The target is a bacterial protein containing a DUF1330 domain. The site is a mostly helical patch of its surface, and the binder is a nanobody. All structures and binding outcomes here are computed predictions, and none comes from an experiment.

Target sequence: MAKAYVVAMLKINDAQAMGPYMTAVETTVTDHGGRYLVRGGAQHYTEGDPNPVAVVLEFPDSDSAIEWKSSGAYQEILPFRLDNSEGPLVICDGV

Starting nanobody: QVQLVESGGGSVQAGGSLRLSCAASGNSIKRYDIGWFRQAPGKEREGVAALGRRDGSTYYADSVKGRFTVSLDNAKNTVYLQMNSLKPEDTALYYCAAGAGVSRREILKPREYYYWGQGTQVTVSA

Folding the sequences together gives this model.
């Protein structure tokens, strides 16, 4: 089965307001078998003027990623990110 | 956390109207994508209408387009489903649901909604 990936390019508009999200998000990811592969790492090449914060999460499969996104623990903190950042995010299959 | 309570269901003759309410407590309802779903006996739960959190966009199933309208009253922390020109096939248990960050492609599907009400019955007689 293919692993699943959360891929995002974010702009943070209010870093302090993101605090509750930043404090809790990693635990929600690991509780569903996920891990960070990229979390705001330096961007060494860009095309198309992307947002400054790159994020890649890896999950064991697409069901795990969707279960994480829909989980109570994540749903409680997600509004802090949605209200205080912008940019595209996708959950997709790996090879 | 948000808690959702539906109300406004009842019995009506075909051609009639009902307005369902989805009252939220524990958090502001406008922080969530809100979906209205229905389930008739022996059938799968289906999405009928939704209100997107980001820009207030509304979405409707083809079977209810032009007859149902979803709206928000932020002051009352309540989302409404106005149901006009009701048909016997609209008979179902109606649920409201909330989720943060529900995908546009999934907005009328139950998969990404986390918080659910207990439902209110709508019965439309011929």
């Amino acid at each position: 089965m293919a692993k699943a990936y959360v891929v995002a390019m974010l702009k943070i508009n209010d870093a302090q307001a993101m605090g509750p999200y930043m404090t809790a998000v990693e635990t929600t990811v690991t509780d569903h078998g996920g891990r960070y592969l990229v979390r705001g790492g330096a961007q060494h090449y860009t095309e198309g003027d992307p947002n400054p914060v790159a994020v890649v999460l890896e999950f064991p499969d697409s069901d795990s990623a969707i279960e994480w996104k829909s989980s109570g623990a994540y749903q409680e903190i997600l509004p802090f990110r949605l209200d205080n950042s912008e940019g595209p995010l996708v959950i997709c299959d790996g090879v | 956390q948000v808690q959702l309570v539906e109300s406004g269901g009842g019995s009506v003759q075909a051609g009639g109207s009902l307005r369902l309410s989805c009252a939220a407590s524990g958090n502001s309802i406008k922080r969530y994508d809100i979906g209205w779903f229905r389930q008739a006996p022996g059938k799968e739960r289906e999405g009928v209408a939704a209100l997107g959190r980001r820009d207030g966009s509304t979405y409707y199933a083809d079977s209810v387009k032009g007859r149902f309208t979803v709206s928000l009253d932020n002051a009352k922390n309540t989302v409404y489903l106005q149901m006009n020109s009701l048909k016997p096939e609209d008979t179902a248990l109606y649920y409201c649901a909330a989720g943060a960050g529900v995908s546009r492609r999934e907005i009328l599907k139950p998969r990404e909604y986390y918080y659910w009400g207990q439902g209110t019955q709508v019965t439309v007689s011929a």

Residues are numbered sequentially along each chain, not by an antibody scheme. At the start, the nanobody's CDR3 loop makes most of the contacts, reaching from target I66 to P79, while R31 in CDR1 and R53 in CDR2 form salt bridges with target D83. Each step changes the parent, meaning the best design so far, and is compared with it.

## Step 1: Position 114

Changing Y to H at position 114, in CDR3, gives a design predicted to bind more tightly, and it becomes the parent. The tyrosine lies against target S70, S71, G72 and Q75. Histidine still touches G72 and Q75 and adds a hydrogen bond to the backbone of S70, so a compact polar ring seems to suit this patch.

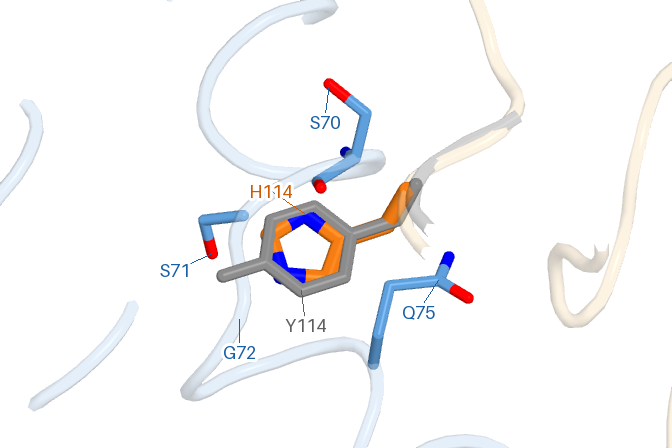
Y to H at position 114, with the old side chain gray, the new one orange, and target S70, S71, G72 and Q75 blue. Dashes in these pictures mark polar contacts in a single prediction; a bond that most other predictions lack is treated as absent in the text.

## Step 2: Position 100

With A to Y at position 100, also in CDR3, predicted binding is far weaker. The parent's alanine rests on target L78 and P79, and its backbone hydrogen-bonds to Q75. The variant cannot be placed reliably on the target, so its contacts do not explain why tyrosine fares badly in this parent.

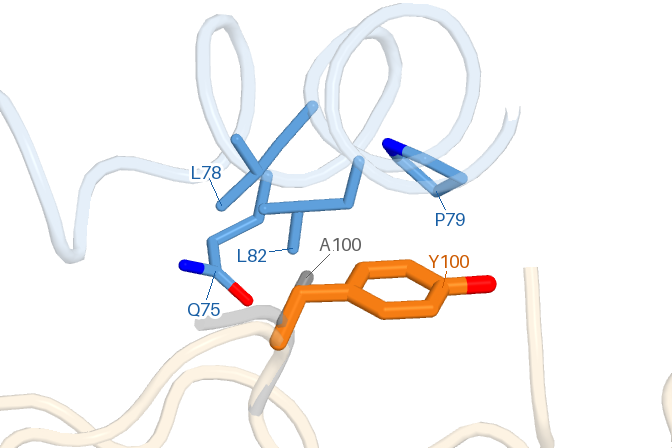
A to Y at position 100, beside target Q75, L78, P79 and L82.

## Step 3: Positions 31, 100, 101 and 112

This step combines R to D at position 31, A to S at 100, G to T at 101 and E to D at 112. The result is predicted to bind far more weakly and has no dependable pose. In the parent, R31 pairs with target D83, while the G101 backbone and E112 side chain engage target K69. Aspartate at 31 could repel D83, and threonine could strain the loop, but neither is tested alone.

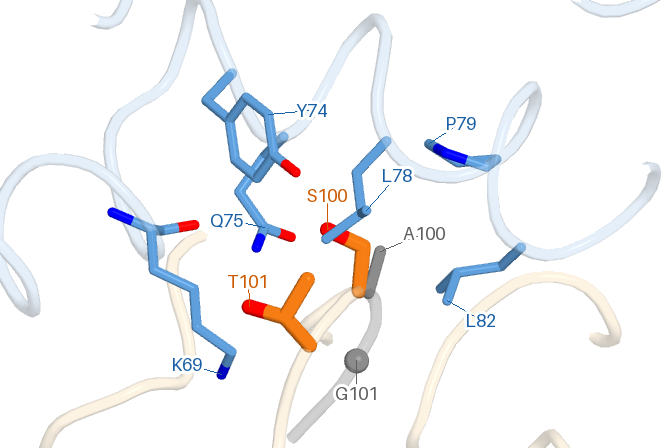
A to S at position 100 and G to T at 101, laid onto the parent's pose near target K69, Q75 and L78.

## Step 4: Position 112

After E to W at position 112, the nanobody is predicted to bind about as tightly as before, so the parent stays. The salt bridge to target K69 gives way to packing against I66 and K69. Hydrogen bonds also appear from the binder's Q1 backbone and Y115 to target E76, and from its A100 backbone to K69. These gains may roughly offset the lost charge pair.

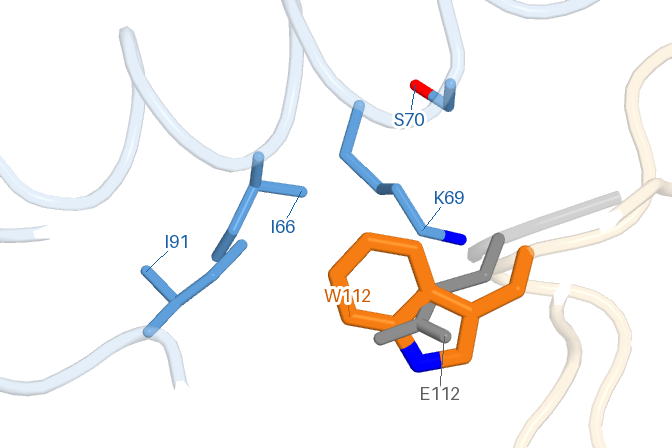
E to W at position 112, with target I66, K69, S70 and I91.

## Step 5: Position 102

Far weaker binding is predicted for V to R at position 102. This CDR3 valine only grazes target K69, and the variant finds no clear docking position. A long, positive side chain near that lysine may bring repulsion or crowding.

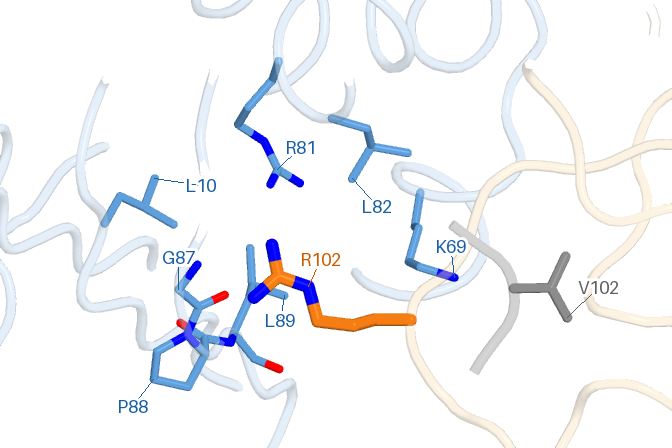
V to R at position 102, laid onto the parent's pose near target K69, R81 and L82.

## Step 6: Positions 53, 100, 101 and 115

Here R to K at position 53 joins A to N at 100, G to Q at 101 and Y to F at 115. The design is predicted to bind far more weakly, and its placement is uncertain. The changes involve the parent's R53 salt bridge to target D83, its backbone bonds to Q75 and K69, and its Y115 contact with Q75. Losing glycine's flexibility, as in step 3, is one possible cause.

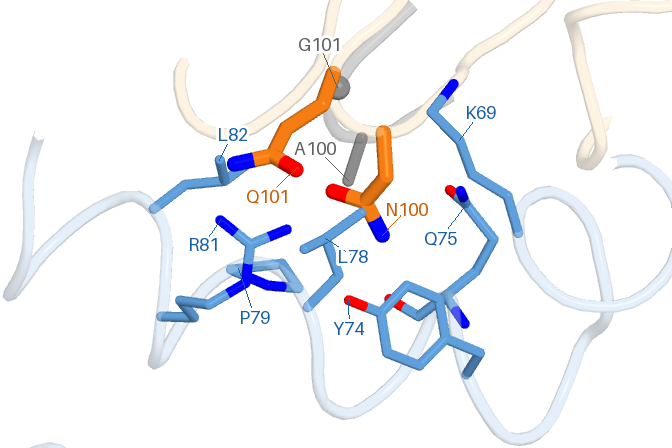
A to N at position 100 and G to Q at 101, laid onto the parent's pose near target K69, Q75 and L78.

## Step 7: Positions 31, 99, 111 and 112

A design with R to Y at position 31, G to A at 99, R to I at 111 and E to F at 112 is predicted to bind more weakly. In the parent, R31 and E112 pair with target D83 and K69, R111 leans on target I66, and G99 skims Q75. Removing these charges together may be costly, but no trustworthy pose shows what replaces them.

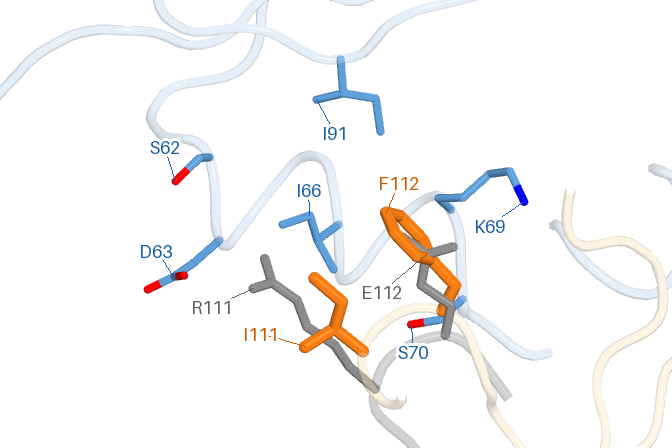
E to F at position 112 and R to I at 111, near target D63, I66 and K69.

## Step 8: Positions 55, 99, 100 and 112

The changes are D to S at position 55, G to S at 99, A to Y at 100 and E to W at 112. This design is predicted to bind more tightly and becomes the parent.

Binder Y100 keeps the backbone bond to target Q75 and packs against Q75 as well as L78 and P79. W112 trades the salt bridge for contact with target I66, K69 and I91, whose aliphatic surfaces suit a broad ring. Binder position 55 stays off the interface and 99 remains marginal, while R31 loses its salt bridge and Y115 its packing.

Alone, Y100 is strongly unfavorable and W112 is neutral. The gain therefore belongs to the combination, and the value of tyrosine appears to depend on the residues around it.

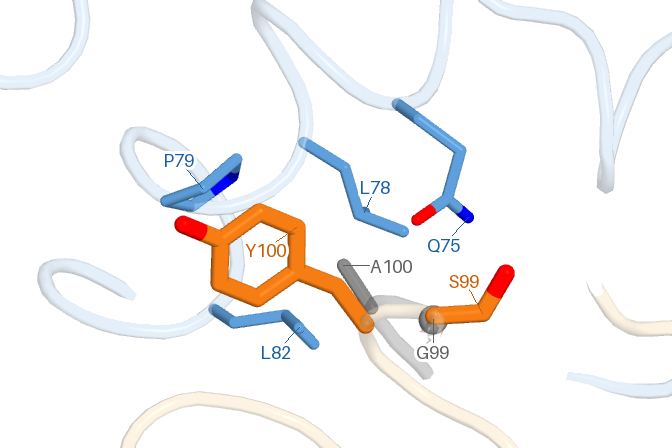
A to Y at position 100 and G to S at 99, with target Q75, L78, P79 and L82.

## Step 9: Positions 111 and 115

Pairing R to Q at position 111 with Y to G at 115 makes predicted binding far weaker, with no reliable pose. In this parent, R111 lies against target I66 and forms a salt bridge with D63, which neutral glutamine cannot do. Y115 only brushes target Q75 and E76, though its ring may support the loop. Either loss could matter.

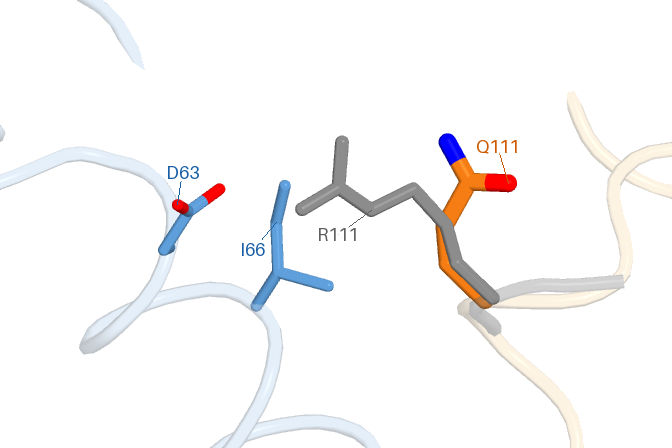
R to Q at position 111, beside target D63 and I66.

## Step 10: Positions 99, 112, 114 and 115

With S to Y at position 99, W to E at 112, H to I at 114 and Y to A at 115, the nanobody is predicted to bind far more weakly. Its pose is unresolved. Binder positions 99 and 115 hardly reach the target, but W112 covers target I66, K69 and I91, and H114 bonds to the S70 backbone. Removing both of those rings plausibly undermines this side of the interface.

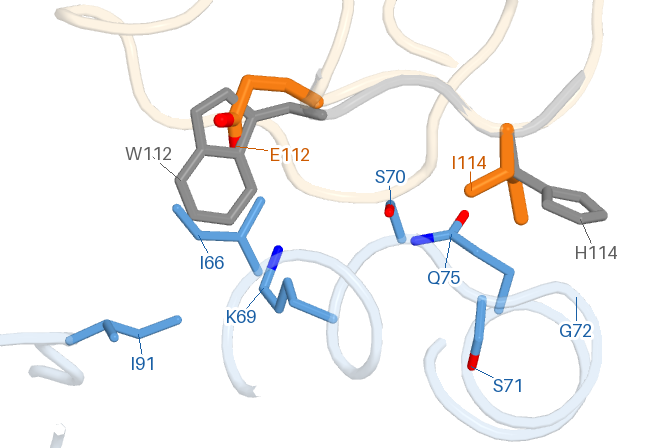
H to I at position 114 and W to E at 112, laid onto the parent's pose near target I66, K69, S70 and I91.

## Step 11: Positions 100 and 113

Y to F at position 100, together with Y to R at 113, is predicted to weaken binding sharply, and no convincing complex emerges. Phenylalanine keeps the ring that meets target Q75, L78 and P79, lacking only the hydroxyl. Binder Y113 has no lasting target contact but may help shape CDR3, so the loss cannot be assigned to the hydroxyl.

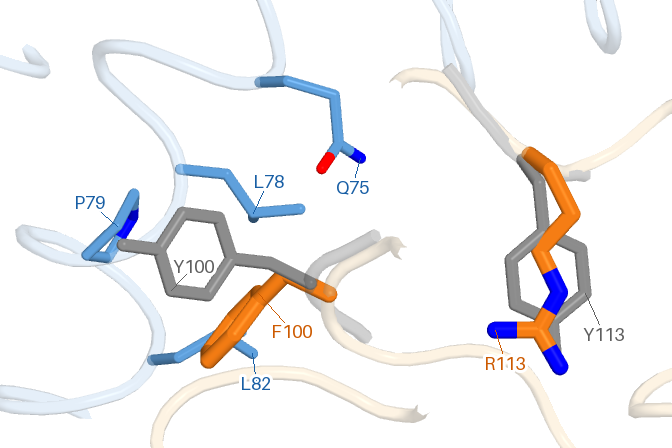
Y to F at position 100 and Y to R at 113, laid onto the parent's pose with target Q75, L78 and P79.

## Step 12: Positions 100, 101, 112 and 114

This variant carries Y to H at position 100, G to M at 101, W to N at 112 and H to F at 114. It is predicted to bind far more weakly and lacks a settled pose. All four parent residues contact the target. Asparagine is probably too small and polar to cover target I66 and I91, and phenylalanine's ring cannot replace the hydrogen bond to S70, though the effects cannot be separated.

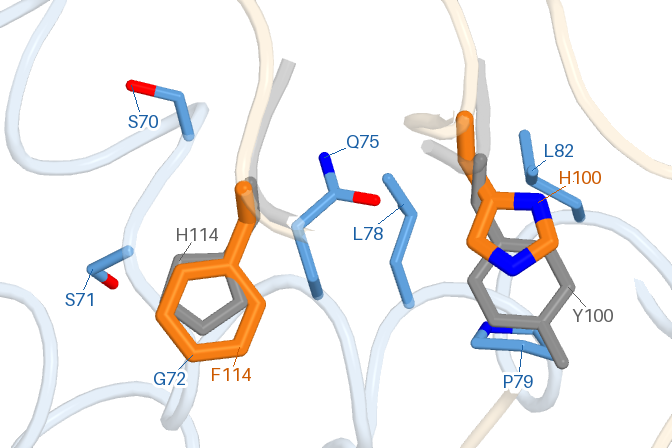
Y to H at position 100 and H to F at 114, near target S70, G72, Q75 and P79.

## Step 13: Positions 34 and 102

Changing I to V at position 34, in CDR1, and V to I at 102 yields tighter predicted binding, and both are carried forward. Neither position touches the target consistently before or after, so contacts do not explain the gain. These small hydrophobic swaps may adjust packing within the nanobody.

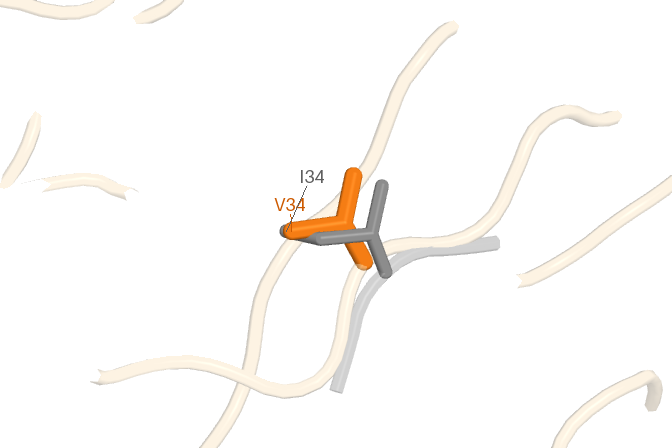
I to V at position 34, with no target residue close enough to be drawn.

## Step 14: Position 53

With R to G at position 53, the design is predicted to bind more tightly and takes over as parent. The salt bridge from R53 to target D83 disappears, but the binder's neighboring R54 now pairs with D83 and also rests against target L82. Glycine may give CDR2 the freedom to present a better-placed arginine.

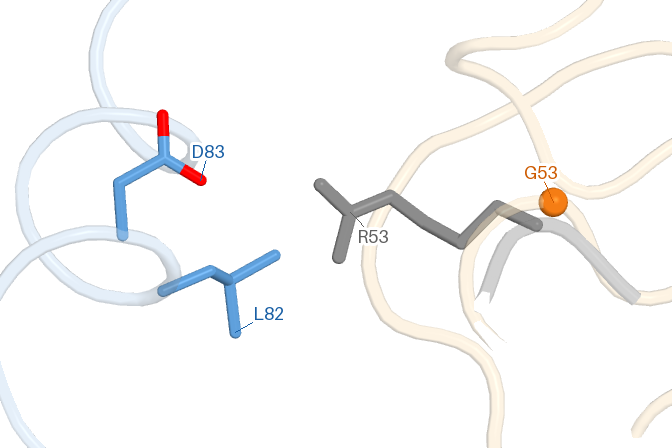
R to G at position 53, near target L82 and D83.

## Step 15: Position 100

Y to P at position 100 produces a design predicted to bind far more weakly. Proline still meets target Q75, L78 and P79, but the backbone bond to Q75 is gone, as is the binder's R111 contact with target I66. New hydrogen bonds from binder Q1 and S99 to target E76 and Q75, respectively, do not compensate. Proline's rigid backbone and missing amide hydrogen are likely reasons.

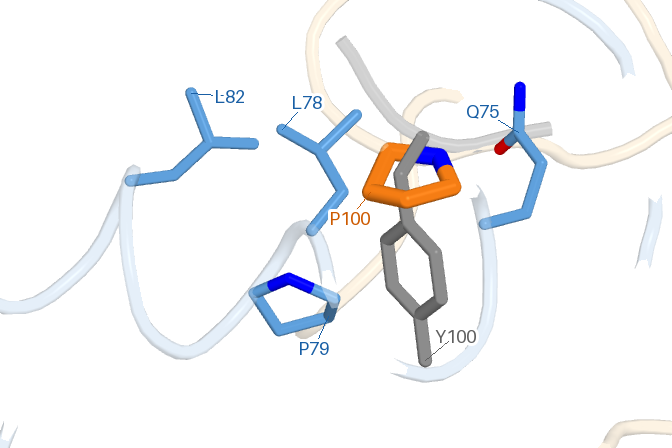
Y to P at position 100, with target Q75, L78, P79 and L82.

## Step 16: Position 100

For Y to D at position 100, the prediction is far weaker binding, and the parent is kept. Tyrosine covers target Q75, L78 and P79, whereas the variant has no well-defined pose. A short, charged side chain is probably a poor match for nonpolar leucine and proline.

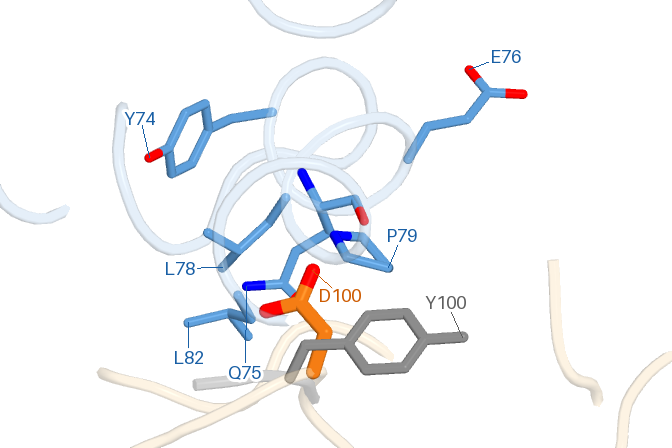
Y to D at position 100, laid onto the parent's pose near target Q75, E76, L78 and P79.

## The resulting design

The best design is the one from step 14: QVQLVESGGGSVQAGGSLRLSCAASGNSIKRYDVGWFRQAPGKEREGVAALGGRSGSTYYADSVKGRFTVSLDNAKNTVYLQMNSLKPEDTALYYCAASYGISRREILKPRWYHYWGQGTQVTVSA

It differs from the start by V34, G53, S55, S99, Y100, I102, W112 and H114. It is predicted to bind far more tightly than the starting nanobody, with moderate confidence in the modelled interface.

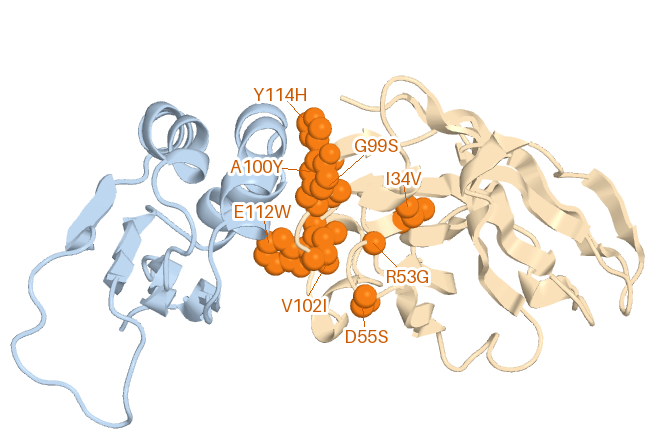
The final complex, with the target pale blue, the binder pale orange and side chains that differ from the start as orange spheres.

The predictions favor an interface carried by CDR3. They point to a polar ring, histidine, at 114 to hydrogen-bond with the backbone of target S70 and G72, and a broad tryptophan at 112 over target I66, K69 and I91. Tyrosine at 100 covers target Q75, L78 and P79, though it is favored only alongside its companion changes from step 8. Binder positions 100 and 101 supply backbone bonds to target Q75 and K69, and R111 rests on target I66. In CDR2, the preferred partner for target D83 and L82 is arginine at 54, next to glycine at 53.

The predictions argue against proline or aspartate at 100 and arginine at 102. Designs that replace binder G101, R111, Y113 or Y115 also fare worse, but always with other changes present, so keeping those residues is a precaution rather than a demonstrated requirement.